Researcher: The target is a DUF4286 domain-containing protein from a Flavobacteriaceae bacterium.

Target sequence: MIIYNITAVVEPSQLNSWQAFTSSFLKGLMKTNFFTAVKYCKIYTPSNEAPSFSIQCTTSSQERLLSFLEEHAQDFDQMVAEAFGDQVLLFKTTLEEIEHLSSS

Starting nanobody sequence: QVQLVESGGGLVQAGGSLRLSCAASGFTGDPYRMAWYRQAPGKEREWVAAIYILYDIIKYADSVKGRFTISRDNAKNTVYLQMNSLKPEDTAVYYCYVRRRDGYWGQGTQVTVSA

Computed backbone of the complex, before any changes:
């Protein structure tokens, strides 16, 4: 199980615009048909740091993630740059789920 | 074999309107992004407006917000730019850009806005 994580660091003045943007953006990620799930989370940060969010996109393998990146990564980078310029910064990390424990 | 044909440019007085069209043919699937760019004499080509098809997201450059409207006809792979309240600084060659994996540029259409 591979998770493609996008961390967004958002200037406070852009928070309302960012929330409106993400509503459509998350749906678009699902429409690519490369992900089985997309989670959108707030990252708790100290009050003197910019608001931060995590978008976690779940896919079956690194090979499938690489195909997604080749075909679609340019678009979401361009969308964010066009909408927000440098007032939203994106950082990307690839995670592999090694273990998942849950209580039933 | 992909062809993009812009039309609708011309000469117009400040405060007037024009509608640009770009008909795309030869694509082997739906595009992911359709956009308009412009290049004024002696300046770099700049982005004006875009549609991100899978996301249903439309974005505009700050200089044209509220005056220009990008739209498309899904059935015909045609993108439009409705330009209202035109200013002399809008004078440029306008290019359409359409992309799935590979991107393609049109040849451009001249828009001239007289004072």
């Amino acid at each position: 199980m591979i998770i493609y994580n996008i961390t967004a660091v958002v200037e406070p003045s852009q928070l309302n615009s960012w929330q409106a943007f993400t509503s459509s953006f998350l749906k678009g990620l699902m429409k690519t048909n490369f992900f089985t799930a997309v989670k959108y989370c707030k990252i708790y940060t100290p009050s003197n740091e910019a608001p931060s969010f995590s978008i976690q996109c779940t896919t079956s393998s690194q090979e499938r993630l690489l195909s997604f990146l080749e075909e679609h990564a340019q678009d979401f980078d361009q969308m964010v740059a066009e909408a927000f310029g440098d007032q939203v910064l994106l950082f990307k990390t690839t995670l592999e789920e090694i273990e998942h424990l849950s209580s039933s | 074999q992909v062809q993009l044909v812009e039309s609708g440019g011309g000469l117009v007085q400040a405060g007037g309107s024009l509608r640009l069209s770009c008909a795309a043919s030869g694509f082997t699937g739906d595009p992911y992004r359709m956009a308009w760019y412009r290049q004024a004499p002696g300046k770099e080509r700049e982005w004006v407006a875009a549609i991100y098809i899978l996301y249903d997201i439309i974005k505009y450059a700050d200089s044209v917000k509220g005056r220009f409207t990008i739209s498309r006809d899904n059935a015909k792979n045609t993108v439009y730019l409705q330009m209202n309240s035109l200013k002399p600084e809008d004078t440029a060659v306008y290019y359409c850009y359409v992309r799935r994996r590979d991107g393609y540029w049109g040849q451009g259409t001249q828009v001239t806005v007289s004072a």

Modeller: Every structure and binding effect discussed here is a computational prediction, not a measurement.

Researcher: Numbering each chain sequentially, what does Y55R in the binder's CDR2 do?

Modeller: It is predicted to impair binding severely. Tyr55 lies against the target's Phe25, Gly28, Leu29 and Met79, whereas the arginine variant cannot be placed reliably. A charge probably suits this nonpolar patch poorly.

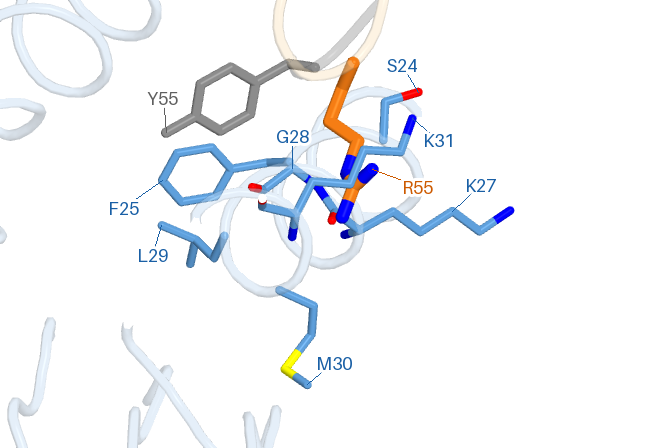
Y55R overlaid on the earlier pose near target Phe25, Gly28 and Leu29, with the old side chain gray, the new one orange and target residues blue. Throughout, dashed lines are the polar contacts of just the one model drawn; the text goes by what most predictions agree on, which may be fewer bonds.

Researcher: And Y55H, which keeps a ring there?

Modeller: Predicted binding is again greatly reduced, with no dependable bound arrangement. Histidine's more polar ring may be a poor replacement for tyrosine on that patch.

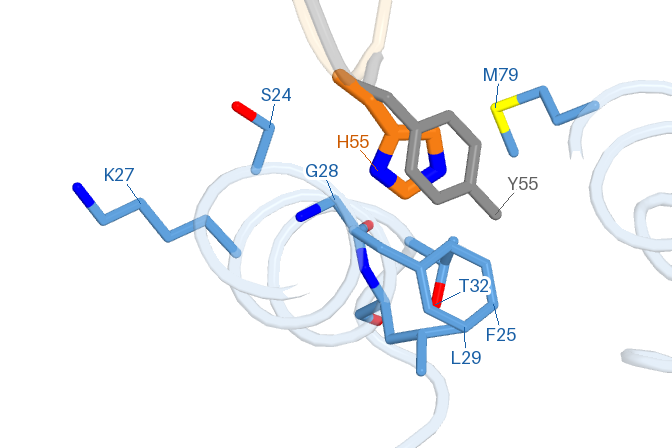
Y55H overlaid on the earlier pose, near target Phe25, Gly28, Leu29 and Met79.

Researcher: What about R99D in CDR3?

Modeller: The predicted effect is strongly negative. Arg99 touches target Gln74 and forms a salt bridge with Asp75. The variant has no convincing placement, plausibly because aspartate turns that attraction into repulsion.

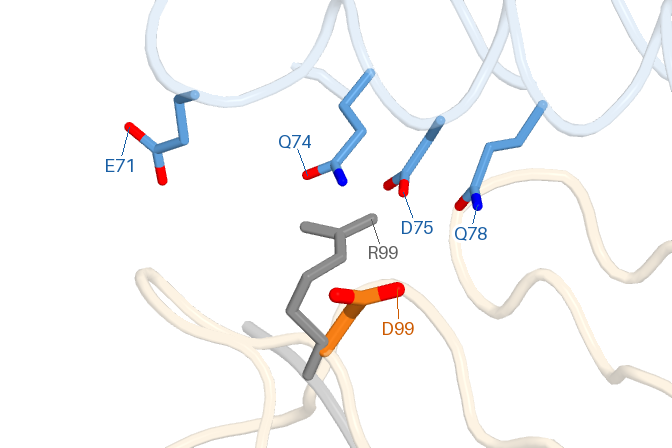
R99D overlaid on the earlier pose, beside target Gln74 and Asp75.

Researcher: Suppose Y32S in CDR1 is combined with Y55H.

Modeller: The pair is predicted to impair binding heavily, leaving the complex uncertain. Tyr32 hydrogen-bonds to target Glu71 and rests against it and His72, which serine may be too short to do. However, Y55H is damaging alone, so serine's share is unknown.

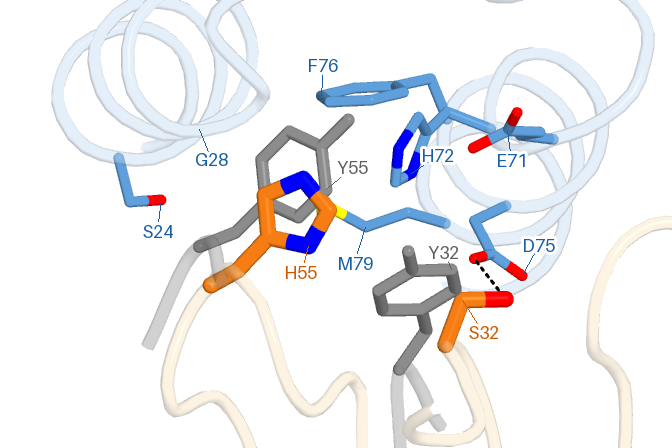
Y32S and Y55H, with target Gly28, Glu71, His72 and Met79.

Researcher: How does Y52F in CDR2 fare?

Modeller: Predicted binding is reduced. Tyr52 contacts target Asp75, Gln78, Met79 and Glu82, and hydrogen-bonds to Glu82. Phenylalanine keeps only Asp75 and Met79, and binder Arg33 loses its salt bridge to Glu82. Despite new contacts elsewhere, the hydroxyl seems to be missed, perhaps because it organizes this polar cluster.

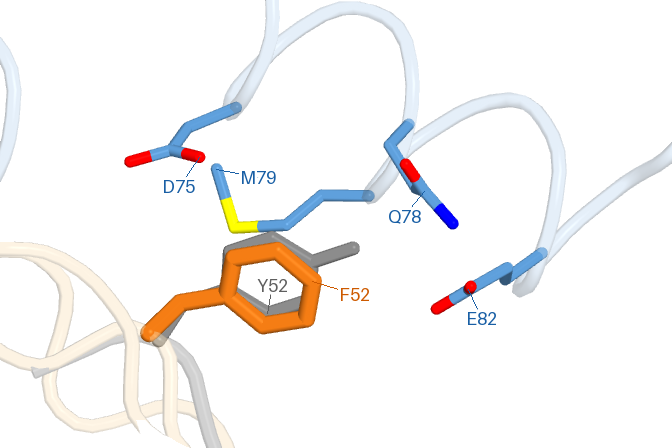
Y52F among target Asp75, Gln78, Met79 and Glu82.

Researcher: What does a positive charge do there, with Y52K?

Modeller: Its predicted effect is sharply negative, and no reliable complex emerges. Although target Asp75 and Glu82 are nearby, a flexible lysine probably cannot replace both the ring's packing and the hydroxyl's hydrogen bond.

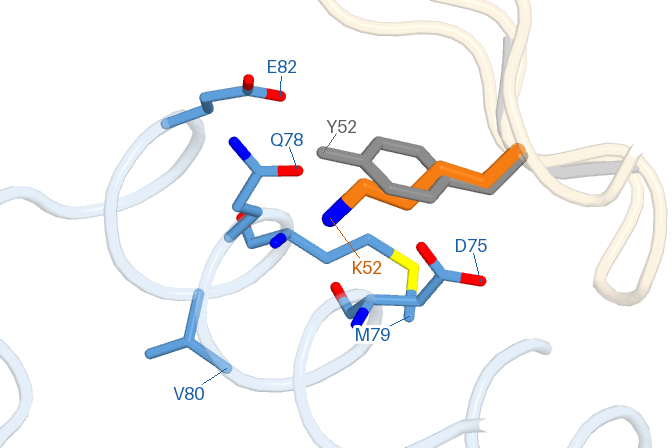
Y52K overlaid on the earlier pose, near target Asp75, Met79 and Glu82.

Researcher: And R33G in CDR1?

Modeller: Predicted binding is much reduced, and the binder's placement becomes doubtful. Arg33 hydrogen-bonds to and lies against target Gln78 while pairing with Glu82. Glycine has no side chain for these roles and may also loosen the loop. The starting design remains the incumbent.

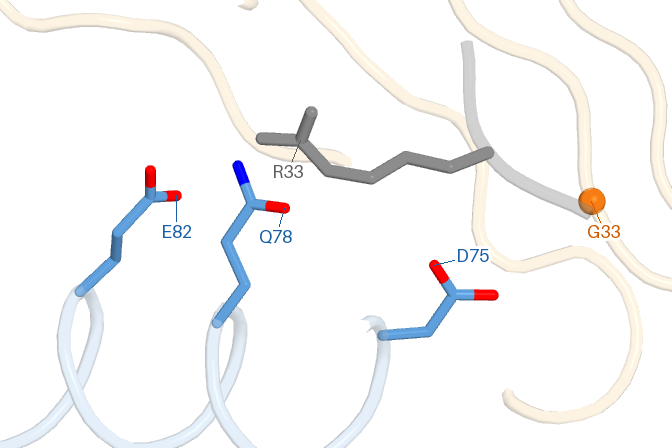
R33G beside target Gln78 and Glu82.

Researcher: What happens with D30S in CDR1 together with Y55A?

Modeller: This variant is predicted to improve binding and becomes the incumbent. Binder position 30 makes no lasting target contact before or after. Ala55 keeps only target Met79 of tyrosine's partners. Binder Leu54 gains target Lys31 and binder Lys59 gains target Phe21, while binder Ile57 loses Met79. A small side chain may let CDR2 settle differently, but neither substitution can be credited separately.

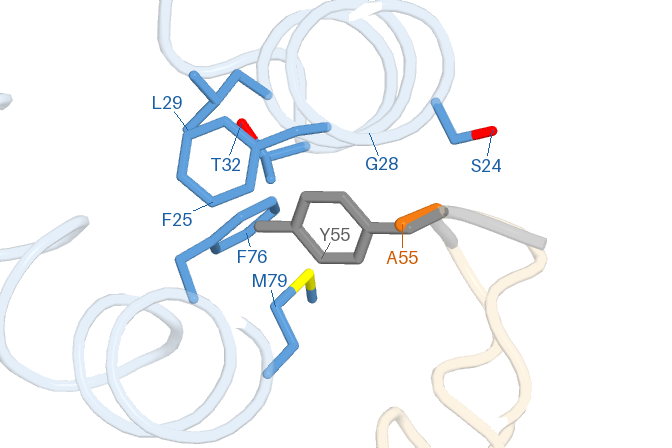
Y55A near target Phe25, Gly28, Leu29 and Met79.

Researcher: On that background, what about R33N with I57A in CDR2?

Modeller: Together they have a large negative predicted effect, with no trustworthy bound structure. Asparagine cannot keep Arg33's salt bridge to target Glu82, and alanine lacks the bulk that Ile57 sets against target Phe21 and Ser24. Either loss, or both, could be responsible.

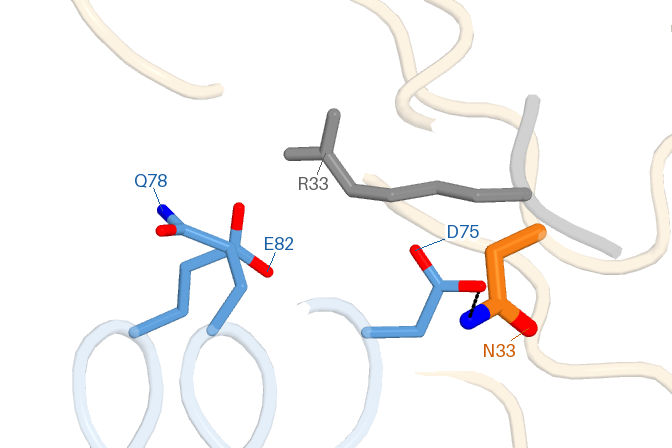
R33N with target Asp75, Gln78 and Glu82.

Researcher: How does Y32H in CDR1 compare?

Modeller: Predicted binding is improved, so the incumbent now carries His32. Like tyrosine, it hydrogen-bonds to target Glu71 and sits against Glu71 and His72. Binder Arg100 also gains a salt bridge to Glu71. The smaller ring may do the same job while letting CDR3 approach.

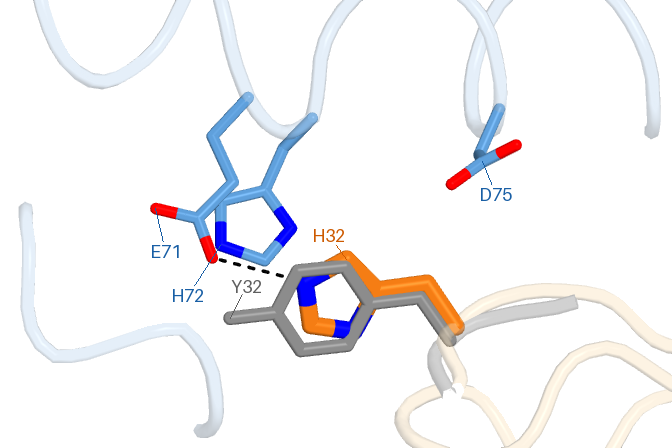
Y32H beside target Glu71 and His72.

Researcher: What does K59T in CDR2 do?

Modeller: It is predicted to improve binding greatly and is carried forward. Lys59 leans on target Phe21 and Ala83, whereas Thr59 touches and hydrogen-bonds to Glu82. Binder Ile57 also reaches target Phe25, though Tyr52 loses a hydrogen bond to the target's Met79 backbone and Arg99 leaves target Gln74. A short, well-placed hydroxyl appears to serve better here than a long charged chain.

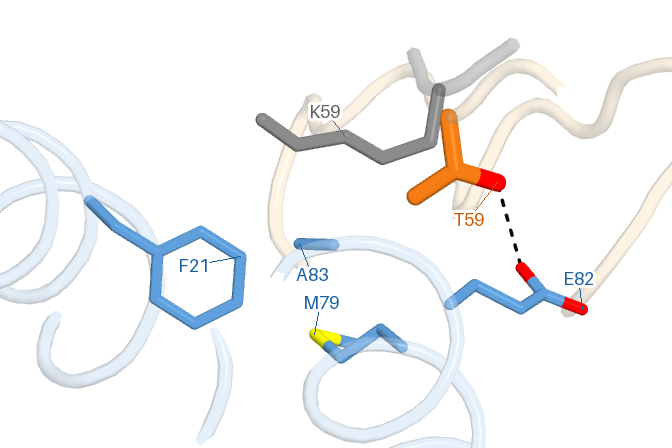
K59T with target Phe21, Glu82 and Ala83.

Researcher: And threonine at binder position 52, Y52T?

Modeller: Predicted binding is greatly reduced. Thr52 still meets target Asp75 and Met79 but loses Gln78 and Glu82, including the hydrogen bond. Its hydroxyl presumably lies too close to the backbone to reach, and added contacts from binder Arg33 and Arg99 do not compensate.

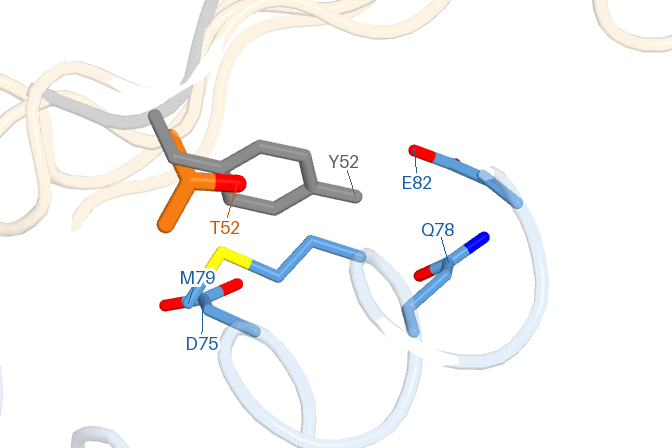
Y52T among target Asp75, Gln78, Met79 and Glu82.

Researcher: What about a longer side chain, with Y52R?

Modeller: That is predicted to impair binding severely. Arg52 touches target Asp75 and Met79 and forms salt bridges with Asp75 and Glu82, but gives up tyrosine's packing against Gln78 and Glu82. Matching charges apparently cannot replace the fit of a rigid, hydroxyl-tipped ring.

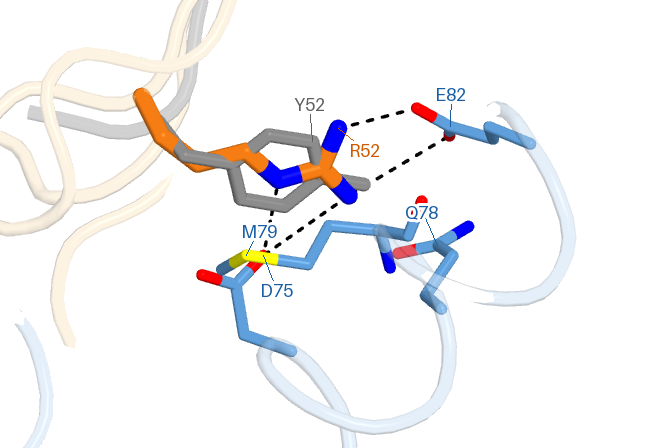
Y52R with target Asp75, Gln78, Met79 and Glu82.

Researcher: How does A50V in CDR2 turn out?

Modeller: The predicted effect is negative. Alanine and valine both only graze target Glu82, so the contacts do not explain the result.

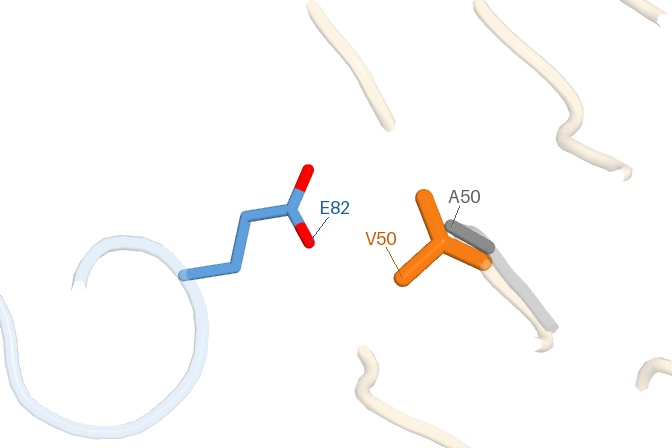
A50V near target Glu82.

Researcher: And R100Y in CDR3?

Modeller: Predicted binding is essentially unchanged, and the incumbent stays. In the incumbent, Arg100 now only brushes target Glu71, and tyrosine finds no consistent partner. Binder Arg99 gains contact with target Gln74 and a hydrogen bond to the Glu71 backbone, without clear benefit. Position 100 seems peripheral.

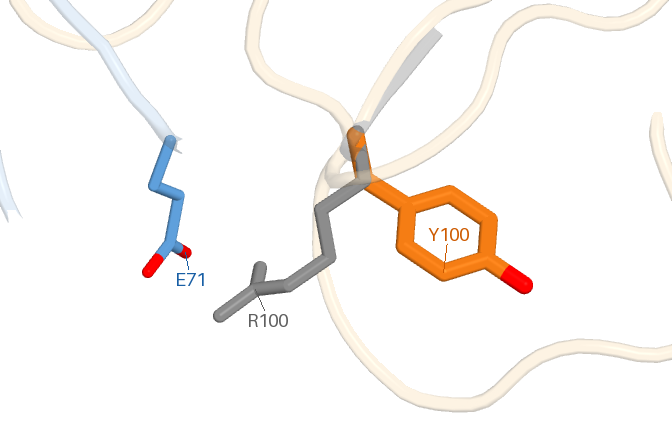
R100Y near target Glu71.

Researcher: Back in CDR2, what does A55I do?

Modeller: It has a strongly negative predicted effect. Isoleucine adds target Gly28 to alanine's Met79 contact, and binder His32 gains interactions, but binder Ile57 loses target Phe25. The branched side chain may disturb how its neighbor sits.

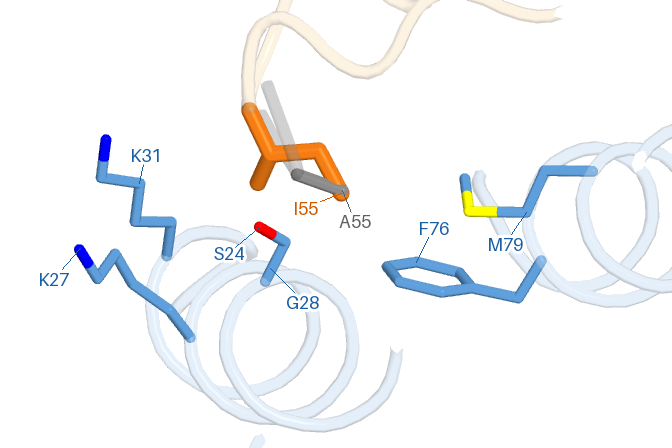
A55I with target Ser24, Gly28, Phe76 and Met79.

Researcher: And A55H?

Modeller: Predicted binding is reduced. His55 reaches target Phe25, Gly28 and Phe76 as well as Met79, and binder Tyr52 and Arg99 gain hydrogen bonds. Burying a polar ring among nonpolar residues may cost more than these contacts return, which would also fit Y55H.

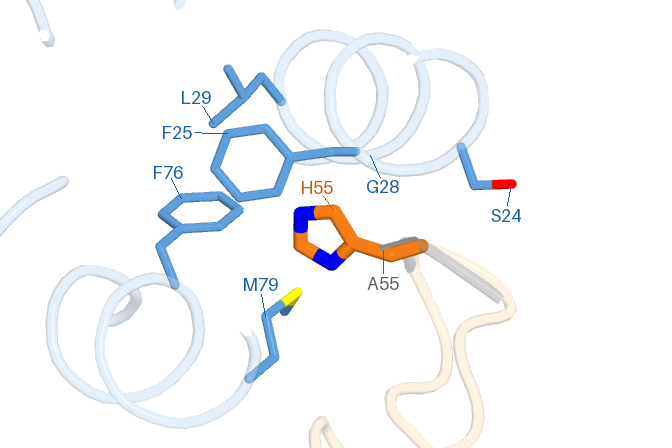
A55H among target Phe25, Gly28, Phe76 and Met79.

Researcher: What does Y52K do in the present incumbent?

Modeller: As in the starting design, it is predicted to impair binding heavily. Tyrosine's packing and its hydrogen bond to target Glu82 give way to a complex that cannot be modelled with confidence. The intervening substitutions do not seem to make Tyr52 dispensable.

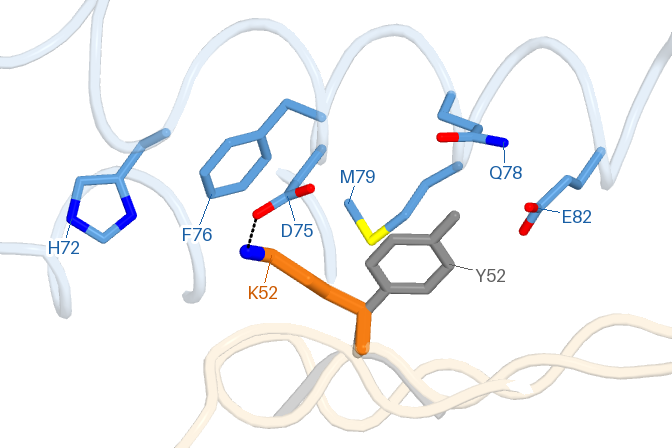
Y52K with target Asp75, Gln78, Met79 and Glu82.

Researcher: Which design comes out best overall?

Modeller: The incumbent with D30S, Y32H, Y55A and K59T. Its predicted binding is greatly improved over the start, and its interface is modelled with confidence.

Final sequence: QVQLVESGGGLVQAGGSLRLSCAASGFTGSPHRMAWYRQAPGKEREWVAAIYILADIITYADSVKGRFTISRDNAKNTVYLQMNSLKPEDTAVYYCYVRRRDGYWGQGTQVTVSA

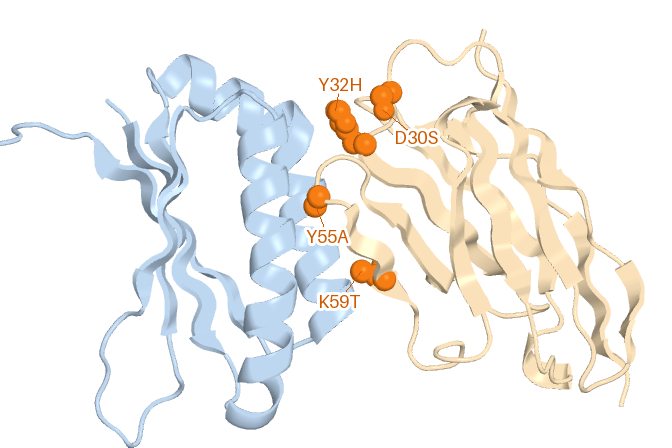
The whole final complex, with the target pale blue, the binder pale orange and side chains that differ from the start as orange spheres.

Researcher: What does this target want from a binder?

Modeller: The predictions favor well-placed polar partners along its acidic helical surface. Target Glu82 takes hydrogen bonds from binder Tyr52 and Thr59, a salt bridge from Arg33 and packing from framework Trp47. Binder Arg99 pairs with target Asp75, binder Arg101 with target Glu70 and Glu71, and binder His32 hydrogen-bonds to Glu71.

Alongside these, they favor nonpolar CDR2 side chains: Ile57 against target Phe21, Ser24, Phe25 and Met79, Leu54 against target Lys31 and Thr32, and a small Ala55 against Met79.

They disfavor replacing binder Tyr52, even with side chains that offer salt bridges, as well as removing Arg33's side chain, reversing the charge at 99, enlarging Ala50 to valine, or placing arginine, histidine or isoleucine at 55. Extra contacts alone do not ensure better predicted binding.